# Replacements in a minibinder against Immunity protein 43 domain-containing protein

The target is a bacterial Immunity protein 43 domain-containing protein.

Target sequence: MLNGALYDRYYPDTQAVEAGYFPWYANPSRGRAHEKFPSGLVFITQDTEYDFDARGDLGFYYLVSEKFNNLVAQFGVSVVDASPIAICSRAGETIAGNRYHAAVFQDFSPETVANPRESQFVRGKFGGIARIRKLVVRDDFSSPLFKVTGMEGSSNTLICSEIFRDAAIESGVKGIEFLDASAADWPAVRPI

Starting binder: MRFPVSLIDDDGVVLATDALVGDTREEIERRYRAAQREARRRGAQVYATLEAADAFDRVMGRQ

Backbone model:
Amino acid sequence: MLNGALYDRYYPDTQAVEAGYFPWYANPSRGRAHEKFPSGLVFITQDTEYDFDARGDLGFYYLVSEKFNNLVAQFGVSVVDASPIAICSRAGETIAGNRYHAAVFQDFSPETVANPRESQFVRGKFGGIARIRKLVVRDDFSSPLFKVTGMEGSSNTLICSEIFRDAAIESGVKGIEFLDASAADWPAVRPI
Amino acid sequence: MRFPVSLIDDDGVVLATDALVGDTREEIERRYRAAQREARRRGAQVYATLEAADAFDRVMGRQ
Repeated sequence: MLNGALYDRYYPDTQAVEAGYFPWYANPSRGRAHEKFPSGLVFITQDTEYDFDARGDLGFYYLVSEKFNNLVAQFGVSVVDASPIAICSRAGETIAGNRYHAAVFQDFSPETVANPRESQFVRGKFGGIARIRKLVVRDDFSSPLFKVTGMEGSSNTLICSEIFRDAAIESGVKGIEFLDASAADWPAVRPI
Repeated sequence: MRFPVSLIDDDGVVLATDALVGDTREEIERRYRAAQREARRRGAQVYATLEAADAFDRVMGRQ
């Protein structure tokens, strides 16, 4: 999980940092693939070091290392948008040892991905899929790495093939944990 | 502090996801109000996971 915030420019002081906060309405969703990351992207964090290859949150993007990007390229993963990103302290010091990109991966609805007979769903009050208790990917769906969205309280969870998982583990990818998709339970939501 | 959020419209369509991030209640409240304004503009409401919503309520002084 990311412990920081995305900014569209580098600022050495707190007032400028708040002014450059990346607006969430630019978040790619539902056919907004044409809204690109700006140049000069910065992730400002309270952490003292970054030594992971892939990490995301419930937003819309992942921070990925060069090692992870090589796997993405090797497997022909669909990337909606990606931009180089600096990882900095609040004091403006670059703290990452790796080169990073902010990346948005291709997403699909649960209806597109899930085998309806073998998967288990909970439907919300609007009739849509609110949660997936058990995910079995359709036999005719194939992607090495992707997101599932369009659920109530949908998340930025990445799903991968076994072949991608095995390659990532063999390459020593750090900062992520691989879980069986059948054990996933997407969280329920309420208004705030 | 970090509170994952979604904009969900009256038809149940998830329009966007993000997080309310800040070090103080004032920072969180400012970002929450911005999310509410965007939600109203699009005919939607701000949602959070049950866990995040409970934590948010505590920070904001809700019962």

Every structure and effect described here comes from computed predictions, not from measurement.

## Round 1: R2Y

R2Y, in the binder's first strand, gives a predicted gain. Tyrosine keeps arginine's hydrogen bond to the target's L2 backbone, trades the salt bridge with target D57 for a hydrogen bond, and extends packing from target M1 to L2 and N3. A broad ring may suit the target's N-terminus better than a flexible, charged chain. This variant becomes the current lead.

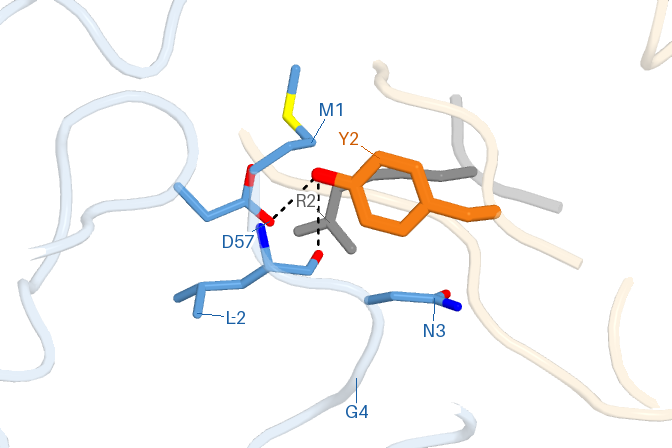
R2Y, with the old side chain in gray, the new in orange, and target M1, L2, N3, G4 and D57 in blue. The close-ups each come from a single predicted structure, whose polar contacts are dashed; the description keeps to bonds found in a majority of the models.

## Round 2: E38F

Replacing E38 with phenylalanine in the first helix is expected to reduce affinity. Glutamate lies against target Y25 and pairs with target R32, whereas the ring meets target Y21 and F22 in a shifted pose. The aromatic contacts apparently do not repay the lost salt bridge and the rearrangement, and E38 stays.

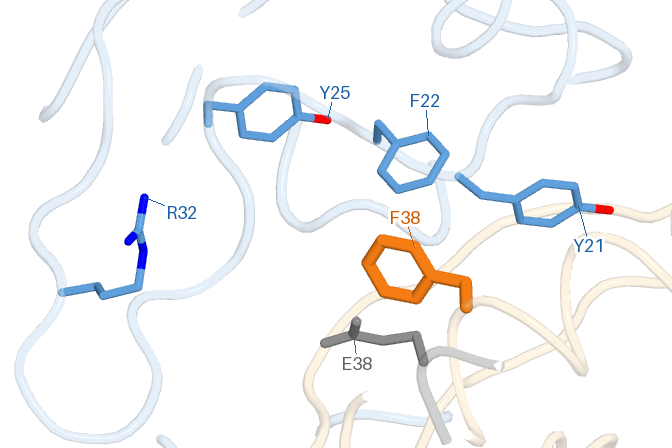
E38F with target Y21, F22, Y25 and R32.

## Round 3: A35V

A35V, in the same helix, is predicted to diminish binding. Alanine rests on target W24, but valine finds no lasting partner. The binder moves, and its R31 loses a hydrogen bond to target Y7. A branched side chain may fit poorly here, so alanine remains.

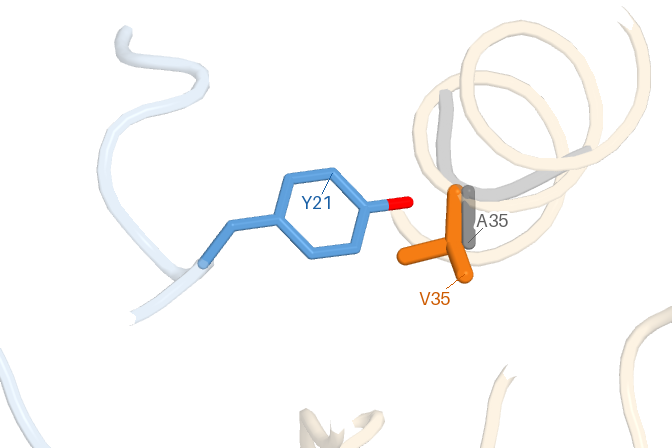
A35V near target Y21, with the old binder laid onto the new pose.

## Round 4: P4L

A large predicted loss follows P4L in the first strand. Proline only grazes target L58, and with leucine the binder cannot be placed reliably. That faint contact does not explain so large an effect. The current lead is unchanged.

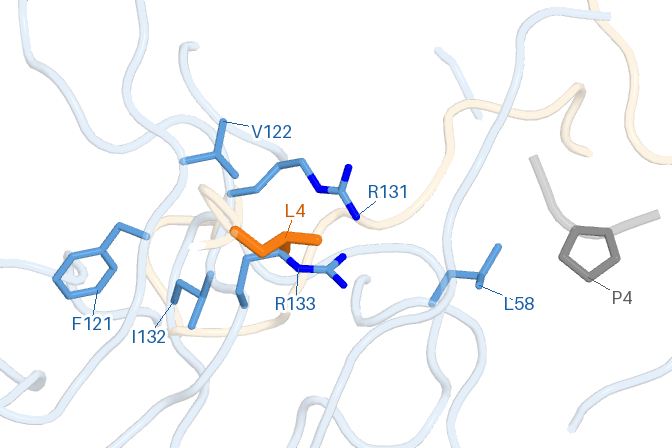
P4L laid onto the earlier pose, near target L58, F121, V122 and I132.

## Round 5: T17S, D18N and R31S

T17S and D18N in the second strand, with R31S in the first helix, are expected to enhance affinity. Binder D18 sits near the like charge of target D57. Neutral N18 keeps the contact with target W24, adds L6 and F22, and hydrogen-bonds to the backbones of L6 and P23. S17 exchanges threonine's contacts with target L58 and E152 for G59, while S31 gives up arginine's contacts with target Y7 and Y21.

Relief of charge repulsion is a plausible cause, but the pose shifts and no replacement is tested alone. All three join Y2 in the current lead.

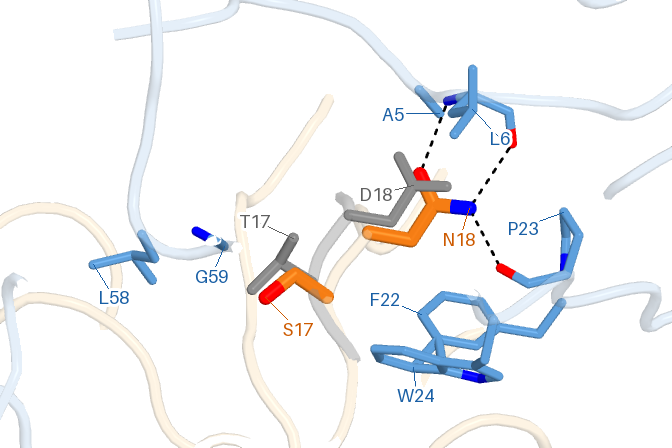
D18N and T17S with target L6, F22, P23, W24 and G59, the old binder laid onto the new pose.

## Round 6: L7A, D10Y and A16I

Together, L7A, D10Y and A16I bring a predicted loss. The binder's strand residues L7 and A16 both touch target W24. Afterwards A7 has no stable contact and I16 meets target Y25 instead, while Y10 in the loop finds no steady partner. Reduced packing around W24 may be the cost, and the set is dropped.

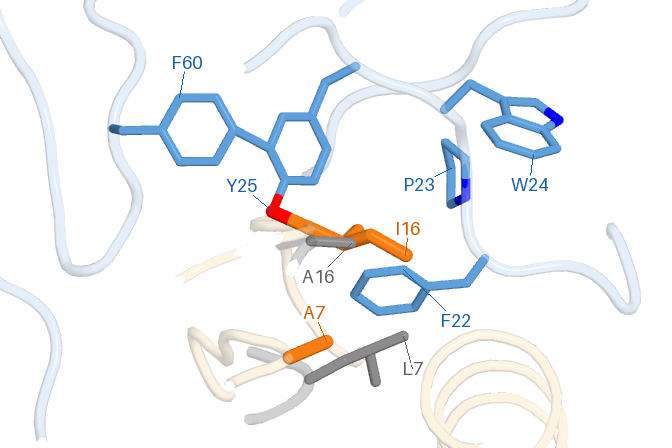
A16I and L7A with target F22, P23, W24, Y25 and F60.

## Round 7: G12T

The loop replacement G12T is predicted to diminish binding sharply. Glycine lies at the edge of target R30 and F126, and the threonine variant has no dependable pose. The turn may need backbone angles that glycine adopts easily, though the contacts cannot show this. G12 is kept.

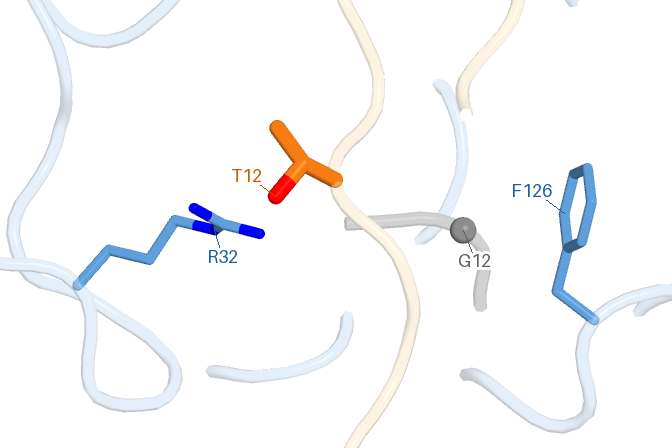
G12T laid onto the earlier pose, with target R32 and F126.

## Round 8: Y2N, A16H and L50D

Combining Y2N, A16H and L50D is expected to reduce affinity. In the current lead, Y2 spreads across target N3, G4, A5, T45, Q46 and R90, whereas asparagine offers only a hydrogen bond to the target's L2 backbone. H16 loses alanine's contact with target W24. In the second helix, D50 gains a salt bridge to target R190 but forfeits the backbone bond with target A188. Packing shrinks at all three sites, so any could be responsible, and none is carried forward.

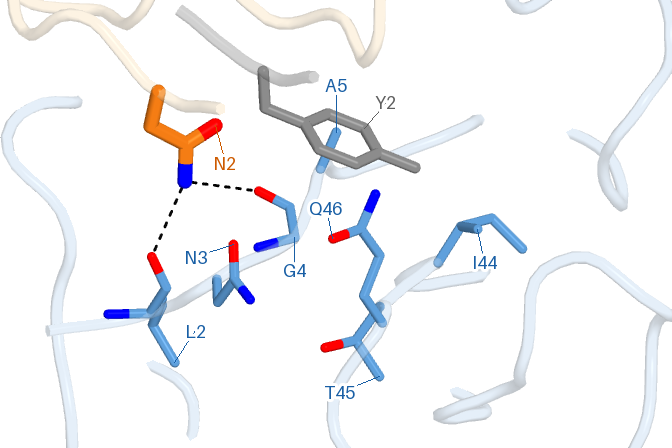
Y2N with target L2, N3, G4, A5, T45 and Q46.

## Round 9: R42I, Y47F and D54L

The result of R42I, Y47F and D54L is a predicted loss. In the third strand, F47 covers target V189, R190 and P191 as tyrosine does. The helices change more: I42 lacks arginine's packing against target W24, and L54 cannot form aspartate's salt bridge with target R190. Those two seem the likelier causes, and the current lead stands.

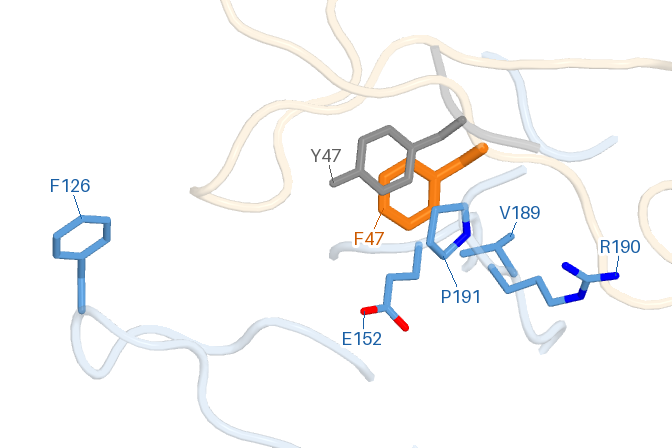
Y47F with target F126, E152, V189, R190 and P191.

## Round 10: D11K

D11K leaves predicted binding essentially unchanged. The binder's loop loses a backbone hydrogen bond to target R30, and lysine merely brushes target F126. Tolerance of a reversed charge suggests that this side chain contributes little in this design. D11 is retained.

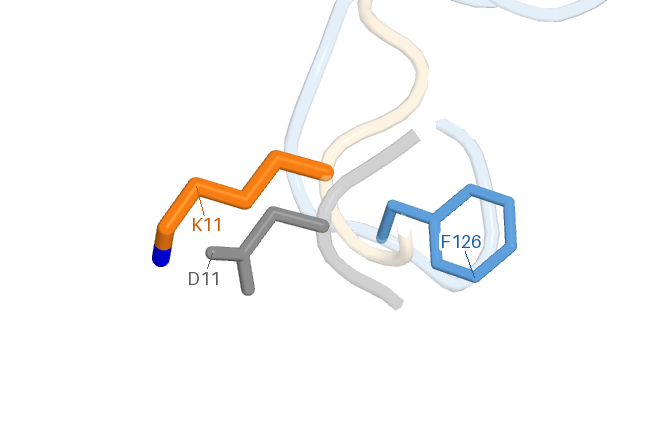
D11K beside target F126.

## Round 11: P4S, L15V and A53V

P4S, L15V and A53V are jointly predicted to diminish binding. S4 swaps proline's contact with target M1 for a hydrogen bond to target D57. In the second strand, the shorter V15 hardly reaches target R32, against which leucine rests. V53, in the second helix, adds contact with target I192 but loses the backbone hydrogen bond to target R190. The losses seem to outweigh the additions, and the set is not adopted.

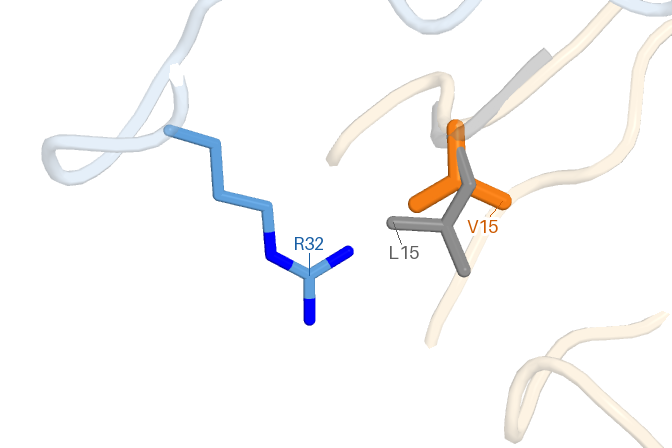
L15V beside target R32.

## Round 12: A35R, A48V and A53L

A35R, A48V and A53L produce a large predicted loss. R35 reaches target Y21, and V48 preserves alanine's contacts with target R190 and I192. However, L53 loses the backbone bond to R190, and binder D54 and D57 both lose their salt bridges to it. Added bulk may disturb the fit around this arginine. All three alanines stay.

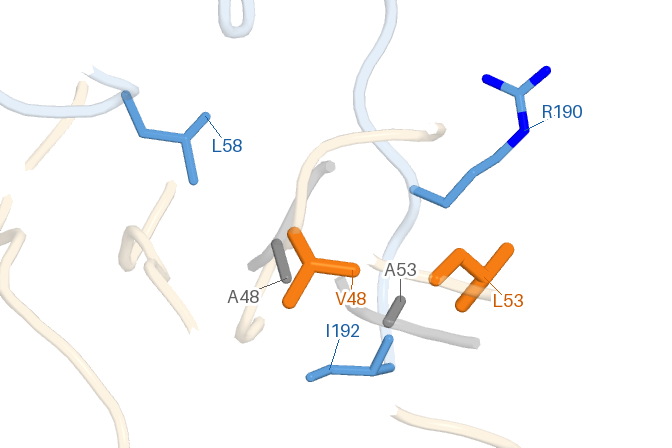
A48V and A53L with target L58, R190 and I192.

## Round 13: V14I, Y32M and A53W

V14I, Y32M and A53W are expected to reduce affinity greatly. In the loop, I14 gains a backbone bond to target N27, but in the first helix M32 lacks tyrosine's hydrogen bond to the target's I192 backbone. W53 touches I192 while binder A48 and F56 lose it, as though displaced by the large ring. Target R190 also loses its bond to the backbone at binder position 53 and its salt bridge with binder D54. The variant is set aside.

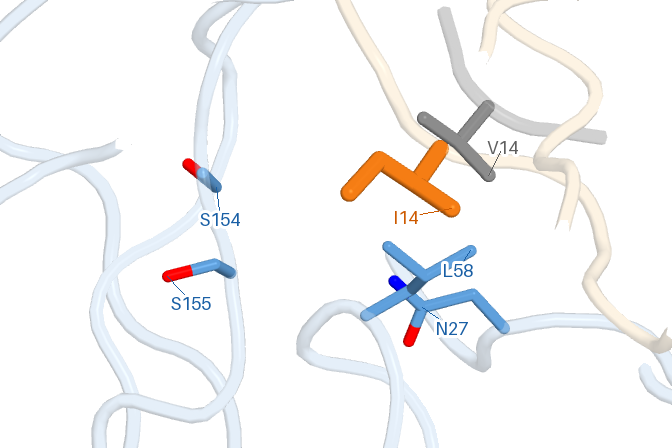
V14I with target N27, L58, S154 and S155.

## Round 14: P4D, T49P and L50E

P4D, T49P and L50E are predicted to boost binding. Position 4 moves its contact from target M1 to L58. P49, at the end of the third strand, keeps target L58 and adds V189. E50 stops touching target R190 but, unlike D50 earlier, preserves the backbone bond with target A188. Salt bridges also appear between binder D11 and target R30, and between binder R30 and target E18.

Proline may stiffen the junction of strand and helix, though its share cannot be separated. All three enter the current lead.

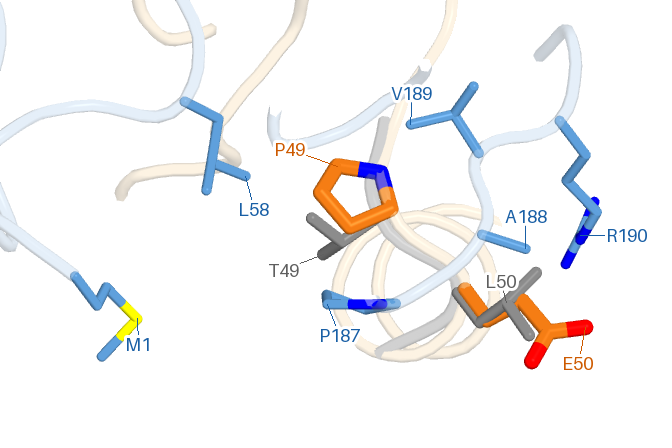
T49P and L50E with target L58, P187, A188, V189 and R190.

## Round 15: P49R, D54G and D57F

With P49R, D54G and D57F, the predicted loss is large. In the current lead, P49 lies against target L58 and V189, and both aspartates pair with target R190. The variant has no trustworthy pose, so its contacts are unknown. Removing both acids and placing glycine in a helix are plausible causes. The replacements are discarded.

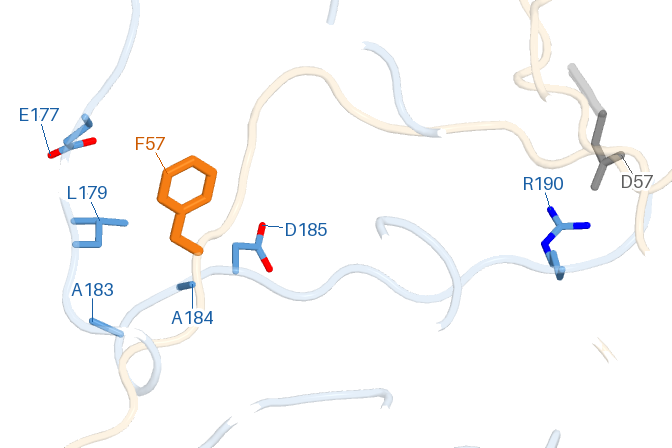
Binder D57F laid onto the earlier pose, with target E177, L179, D185 and R190.

## The final design

The best design is that of round 14, carrying R2Y, P4D, T17S, D18N, R31S, T49P and L50E. It shows a large predicted gain over the start, with a confidently modelled interface.

Final binder: MYFDVSLIDDDGVVLASNALVGDTREEIERSYRAAQREARRRGAQVYAPEEAADAFDRVMGRQ

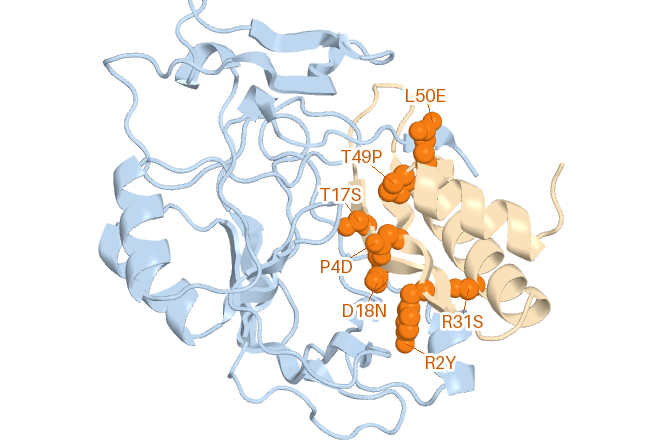
The final complex, with the target pale blue, the binder pale orange and the changed side chains as orange spheres.

## What this target wants

The predictions favor a binder that grips the target's C-terminal segment. Binder V46, A48 and E50 pair backbone to backbone with target I192, R190 and A188, supported by a ring at 47 and proline at 49. Acids at binder positions 54 and 57 hold R190, alongside a small alanine at 53. Binder Y32 and F56 lie against I192, with the tyrosine adding a hydrogen bond.

Near the target's N-terminus, the predictions favor tyrosine at binder position 2, the only gain isolated by a single replacement. They also favor a neutral amide at 18, accompanied by serines at 17 and 31. In the final model, binder L7, A16, A35, E38 and R42 gather around target F22 and appear best left alone.

The replacements to avoid on direct evidence are P4L, G12T, A35V and E38F. The combined rounds also argue, less directly, against enlarging binder A53 or removing the acids that face target R190.